The target is a PIN domain-containing protein from Streptosporangiaceae.

Target sequence: MSVPDPVLGRGLVLDVSTVRLHLSGDVYTAAMIGAALEYERPLVIPALVLVQAYREAVPGPARMRLVGLVSVVTEPDLSDEVSRATARDIGTVCQLAGVEDLSIGHALWTALERRNQPDPLYDWAIVTEYPEVYRKVAPTVPTGWR

Starting minibinder: MKKKREREKERVEKLSHEFLKENGSEYSDSIFDDMIDYLKEKGIKLNKRLKYVASDVMFGHFEELEKQ

Here is the predicted structure of the unmutated complex.
């Protein structure tokens, strides 16, 4: 007996460009996050994106927006763990992809890791202002901005 | 029916504004968590959607304070 292929909803990995837009108050980004929560789609922020976001979000409205965002992401703990194996994998992804920005490499690694699980629950995509950064090195990973 | 969800959103918005009126004159690192506790005290059963509603109210509040 075969199981019909499910129509997978998207899980969303937020890269640093998307987080920056959200912290600045961008209305489209805020609406996209709200819609994801409405439809119970998981939102993930990789740890190295969070590091960059906290470094940039000085106390005030931006920091408040980041705190609020972190409170609603689905799996922050998985993104927070940087073990020796995870560090090696992120570095390897950066090296193979030719990217110097560790936050880009972490977002790509996160999406690839989740897509490569057996029986994935979601069609994991990277939400970004710059889809070509990811598409040129991982064309099979969807980008969910434009 | 979506009326229940709209009433929940409106109640969270109202209570968030009430909290910020009394406690939101200055930024503090704990203020979002304090507001969430206030909403829970008022009987709100928070999920991620409603937390997001609350966070949006707080963002607007502090944006307005920055203009002063």
């Amino acid at each position: 007996m075969s199981v019909p292929d499910p129509v997978l909803g998207r899980g969303l990995v937020l890269d640093v460009s998307t987080v920056r837009l959200h912290l600045s108050g961008d209305v489209y980004t805020a609406a996209m996050i709200g819609a994801a929560l409405e439809y119970e789609r998981p939102l993930v922020i990789p740890a190295l994106v969070l590091v960059q976001a906290y470094r940039e979000a000085v106390p005030g409205p931006a920091r408040m927006r980041l705190v609020g965002l972190v409170s609603v992401v689905t799996e922050p703990d998985l993104s927070d763990e940087v073990s020796r194996a995870t560090a090696r994998d992120i570095g390897t992804v950066c090296q193979l992809a030719g990217v110097e920005d560790l936050s880009i490499g972490h977002a790509l690694w996160t999406a690839l890791e989740r897509r490569n699980q057996p029986d994935p629950l979601y069609d994991w995509a990277i939400v970004t202002e710059y889809p070509e950064v990811y598409r040129k090195v991982a064309p099979t990973v969807p980008t969910g901005w434009r | 029916m979506k009326k229940k969800r709209e009433r929940e959103k409106e109640r969270v918005e109202k209570l968030s504004h009430e909290f910020l009126k009394e406690n939101g004159s200055e930024y503090s690192d704990s203020i979002f968590d304090d507001m969430i506790d206030y909403l829970k005290e008022k009987g709100i059963k928070l999920n991620k959607r409603l937390k997001y509603v609350a966070s949006d109210v707080m963002f607007g509040h502090f944006e307005e304070l920055e203009k002063q």

All structures here are computed, and every verdict on binding comes from a prediction rather than a measurement.

Trial 1. What does Y52F, in the binder's third helix, do to the starting design?

Result: Predicted affinity is lower. Y52 lies against target H22, I33, G34, L37 and V72 and hydrogen-bonds to the backbone of target A30. Phenylalanine keeps those neighbors but lacks the hydroxyl, so the lost bond is the likely cost. The starting design remains the incumbent, the best so far.

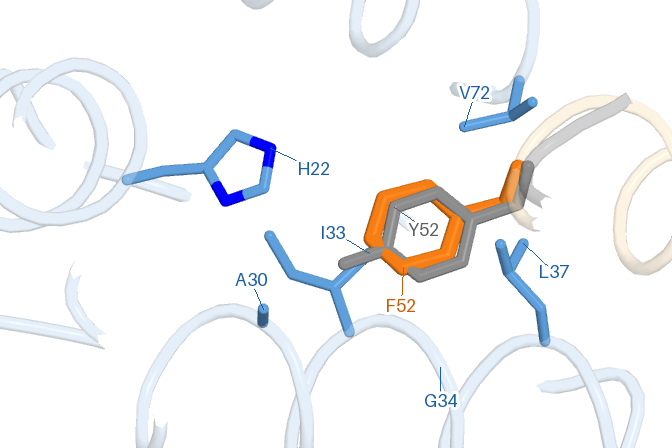
Y52F beside target H22, A30, I33, G34, L37 and V72, with the old side chain gray, the new one orange and target residues blue. Here and below, any dashes link polar atoms that lie close in one sampled model; the text follows the consensus of the predictions, so the two can differ.

Trial 2. How does F59W, further along that helix, fare?

Result: The calculation strongly disfavors it. Both rings touch target G25, P61 and R65, but binder F32 loses contact with target G68. The larger ring may shift the binder slightly, though the contacts do not account for so large a drop.

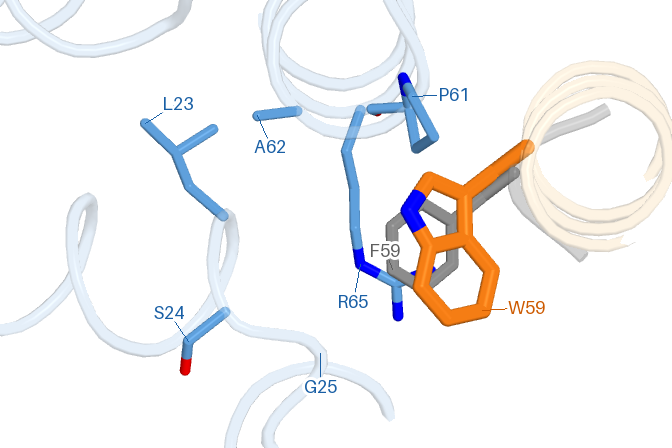
F59W with target G25, P61 and R65.

Trial 3. What happens with D56H, also in the third helix?

Result: Predicted affinity is much lower. D56 forms a salt bridge with target R65, whereas the histidine variant cannot be placed reliably on the target. Histidine is mostly neutral, and losing the charge that pairs with arginine is a plausible cause.

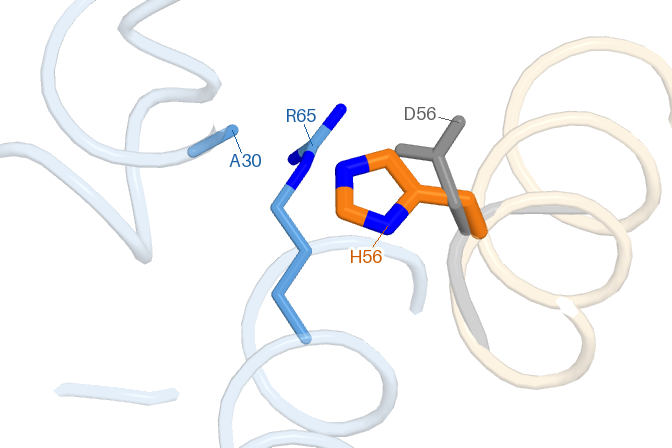
D56H with target A30 and R65.

Trial 4. What about S55L, one residue earlier?

Result: This swap is heavily disfavored by the calculation. S55 rests against target G68, and with leucine the docking becomes uncertain. Glycine has no side chain and lets a partner helix come very close, which probably leaves little room for leucine.

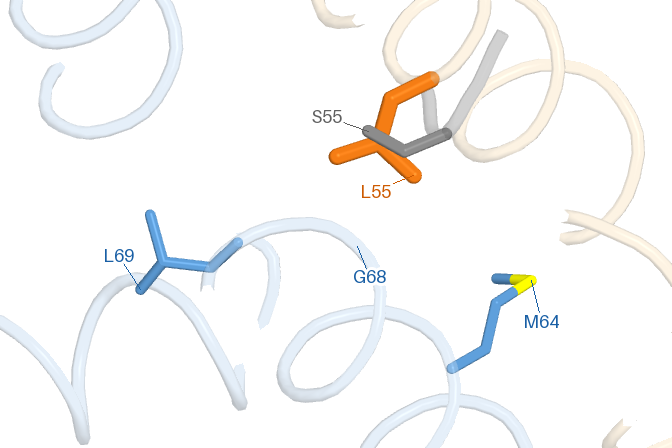
S55L with target M64, G68 and L69.

Trial 5. How does K48I, early in the third helix, compare with the incumbent?

Result: It is far lower in predicted affinity. K48 touches target V72 and hydrogen-bonds to the backbone of target V73. Isoleucine is shorter, uncharged and unable to donate a side-chain hydrogen bond, and no dependable arrangement emerges for the variant.

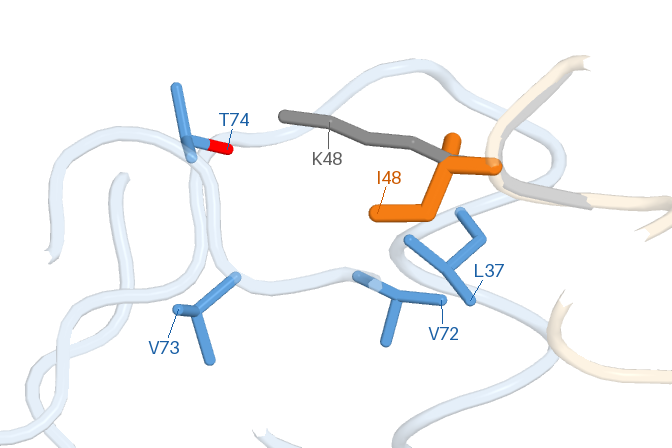
K48I, laid onto the earlier design's pose, with target L37, V72, V73 and T74.

Trial 6. And K48R, at the same position?

Result: Predicted affinity is about the same, and the incumbent stays. Arginine contacts target L37 and V72, and hydrogen-bonds to T74 and the V72 backbone in place of the V73 backbone. Either long, positive side chain seems to suit this spot, although arginine's added contacts bring no clear gain.

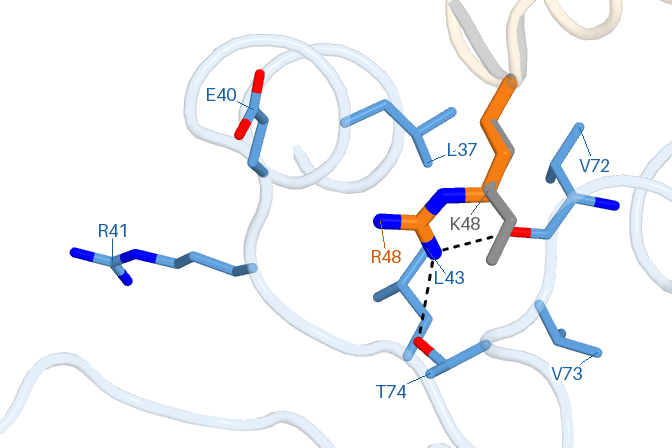
K48R with target L37, V72, V73 and T74.

Trial 7. What does K48E do?

Result: The calculation disfavors it by a wide margin. Where lysine reaches target V72 and V73, glutamate leaves the binder without a well-defined position. It cannot donate hydrogen bonds to backbone carbonyls, and the swaps at 48 together suggest a need for a positively charged donor.

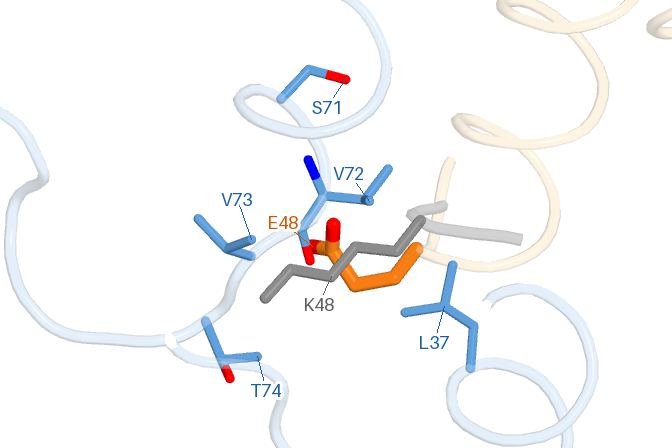
K48E with target L37, V72, V73 and T74.

Trial 8. What comes of M58L, in the third helix?

Result: The calculation shows no real preference, so M58 is kept. Methionine and leucine each lie against target M64. This nonpolar contact apparently accepts either a straight or a branched side chain of similar size.

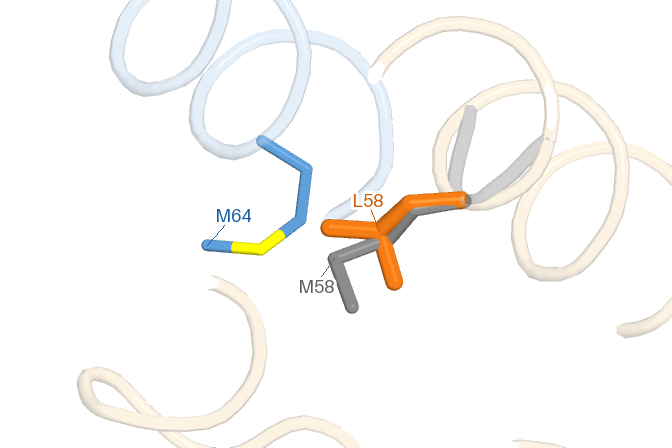
M58L with target M64.

Trial 9. How does D56E fare?

Result: Predicted affinity is higher, and this design becomes the incumbent. Glutamate keeps the salt bridge with target R65, and its extra carbon may let the charges meet more comfortably. Elsewhere, binder R5 settles against target E38 and gains a hydrogen bond to its backbone, while binder K48 loses its bond to target V73. The benefit may therefore include a small resettling of the whole binder.

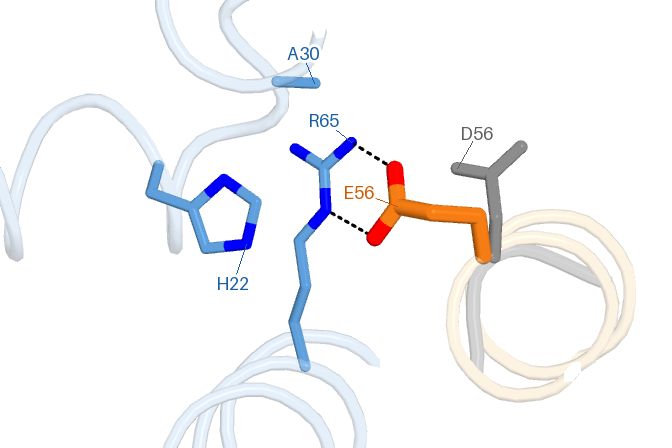
D56E with target H22, A30 and R65.

Trial 10. What does S55L do with E56 beside it?

Result: Once more, predicted affinity is much lower. Leucine touches target G68 as serine does, but binder F32 slides from target V67 and G68 toward V72, and binder Y27 leaves target P59. Binder K48 and R49 now reach target L37. The rearrangement suggests that leucine wedges the helices out of their former fit.

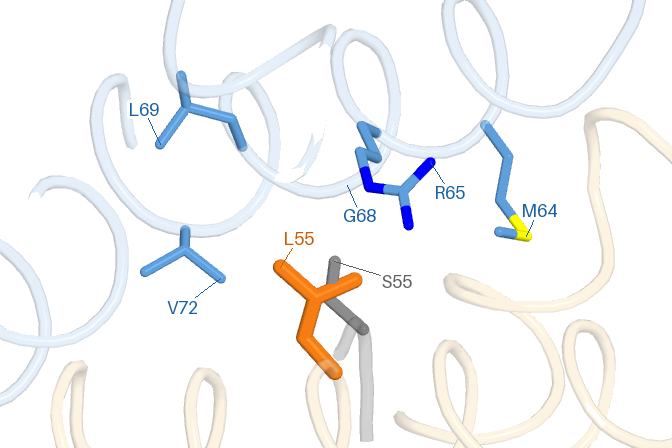
S55L with target M64, R65, G68, L69 and V72.

Trial 11. What about S55R?

Result: It is strongly disfavored by the calculation. Replacing the serine opposite target G68 with arginine leaves the binder's placement unresolved. Its positive charge near target R65 may hurt, but leucine and arginine share greater bulk, making crowding the simpler explanation.

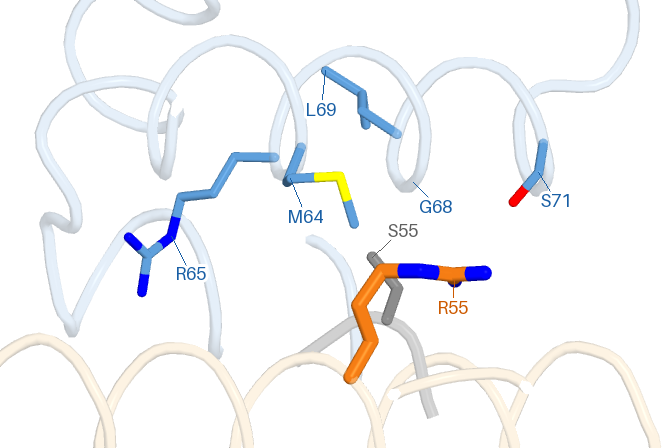
S55R with target M64, R65, G68 and L69.

Trial 12. What happens with Y27P, in the loop before the binder's second helix?

Result: The calculation favors it, so the incumbent now carries Y27P+D56E. Y27 touches target P59 and M64, while proline sits against G60 and M64. Binder D29 gains a salt bridge with target R63, and binder R5 loses its hydrogen bond to the target E38 backbone. Removing the large aromatic ring may let the loop approach the target and bring D29 within reach.

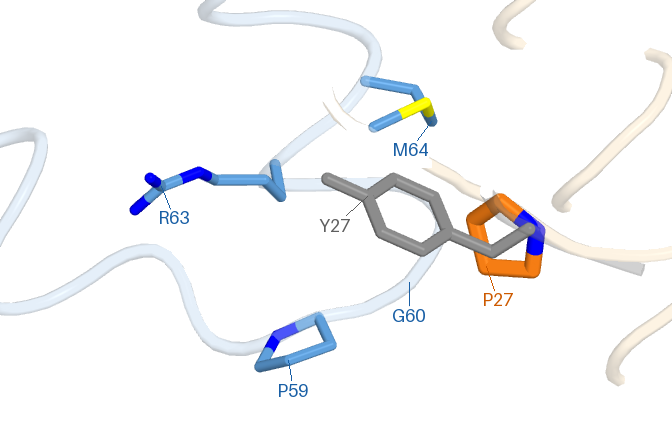
Y27P with target P59, G60, R63 and M64.

Trial 13. How does E56S compare with the incumbent?

Result: Predicted affinity drops sharply. Serine loses the salt bridge with target R65 and finds no lasting partner. Binder E63 pairs with R65 instead, while binder P27, F32 and F59 lose touch with target G60, G68 and G25, respectively. As with histidine, the inference is that an acid belongs at 56, and one further along the helix does not make up for it.

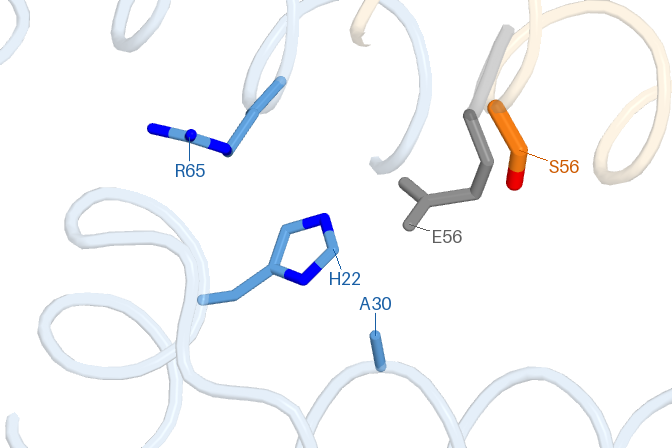
E56S with target H22, A30 and R65.

Trial 14. What does D29A, in the same loop as P27, do?

Result: The swap is disfavored by the calculation. D29 pairs with target R63, but alanine makes no consistent contact. Binder P27 also leaves target G60, although binder R5 regains its bond to the target E38 backbone. The salt bridge probably helps hold this loop against the target.

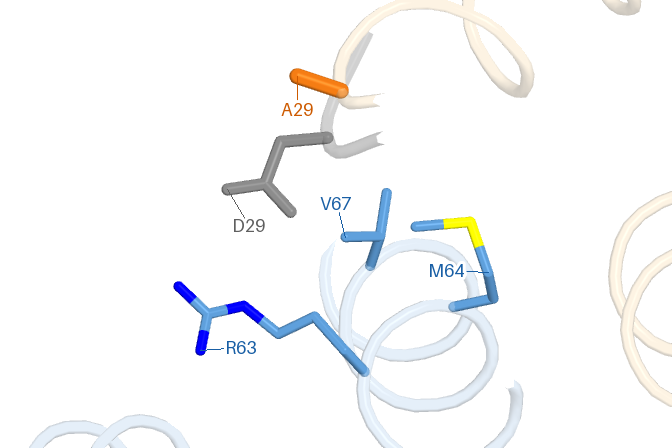
D29A with target R63, M64 and V67.

Trial 15. What comes of P27S?

Result: Predicted affinity is essentially unchanged, and P27 stays. Serine keeps the contact with target M64 and gives up the one with G60. Since it does about as well as proline, the earlier gain probably owes more to removing tyrosine's bulk than to proline's rigidity.

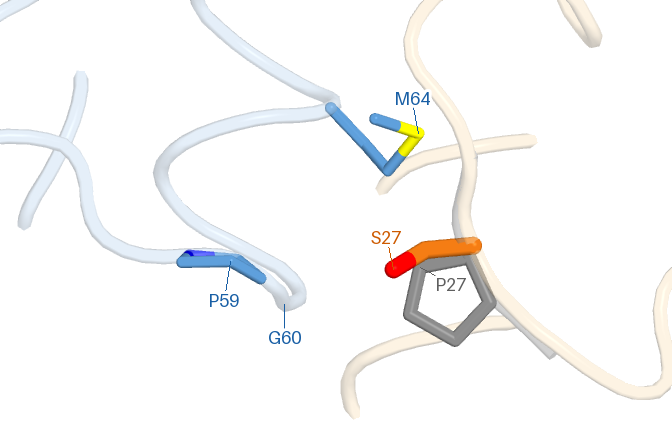
P27S with target P59, G60 and M64.

Trial 16. How does F59W fare on the Y27P+D56E design?

Result: The calculation rates it about level with the incumbent, which keeps F59. Tryptophan again touches the same target G25, P61 and R65 as phenylalanine, while binder P27 loses contact with target G60. This time binder F32 holds on to target G68. The large penalty seen on the starting design thus appears to depend on context, though neither Y27P nor D56E can be singled out as removing it.

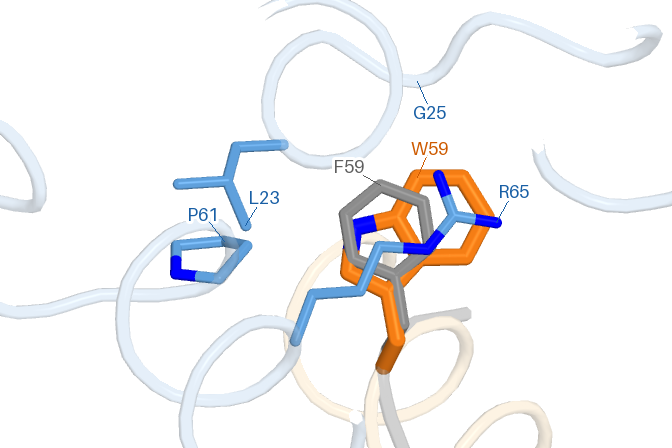
F59W with target L23, G25, P61 and R65.

The best design overall is Y27P+D56E. Its predicted affinity is much higher than that of the starting design, and its interface is modelled with confidence.

Final sequence: MKKKREREKERVEKLSHEFLKENGSEPSDSIFDDMIDYLKEKGIKLNKRLKYVASEVMFGHFEELEKQ

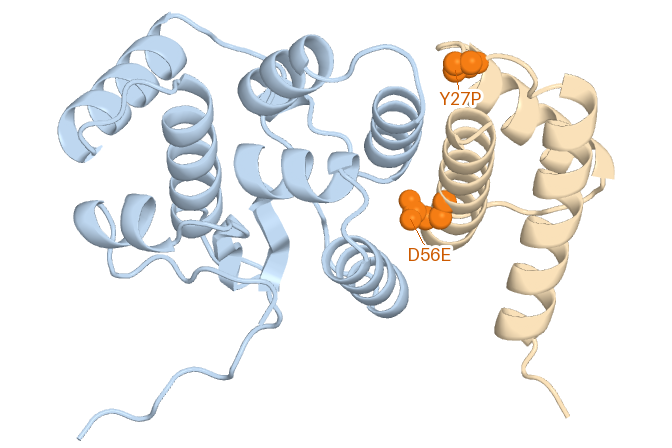
The whole final complex, with the target pale blue, the binder pale orange and the side chains changed by Y27P+D56E as orange spheres.

Against this target, the predictions favor a binder whose third helix fits closely and carries a few well-placed polar groups. Binder position 52 does better with tyrosine than phenylalanine, covering the patch around target I33 and L37 while bonding to the A30 backbone. Position 55 calls for a small side chain such as serine opposite target G68. Position 56 needs an acid for target R65, preferably glutamate, and position 48 takes lysine or arginine near target V72. In the binder's loop, the calculation prefers a compact residue at 27, proline or serine, and aspartate at 29 to meet target R63.

Nonpolar contacts fill out the modelled interface. Methionine or leucine serves at binder position 58 against target M64, and phenylalanine is the safer ring at 59 beside target P61, since tryptophan is at best neutral. Binder F32 and F62 add aromatic contacts, and binder R5 and R49 pair with target E38, but these positions are untested. The predictions argue most strongly against bulk at 55, loss of the negative charge at 56, and a nonpolar or acidic residue at 48.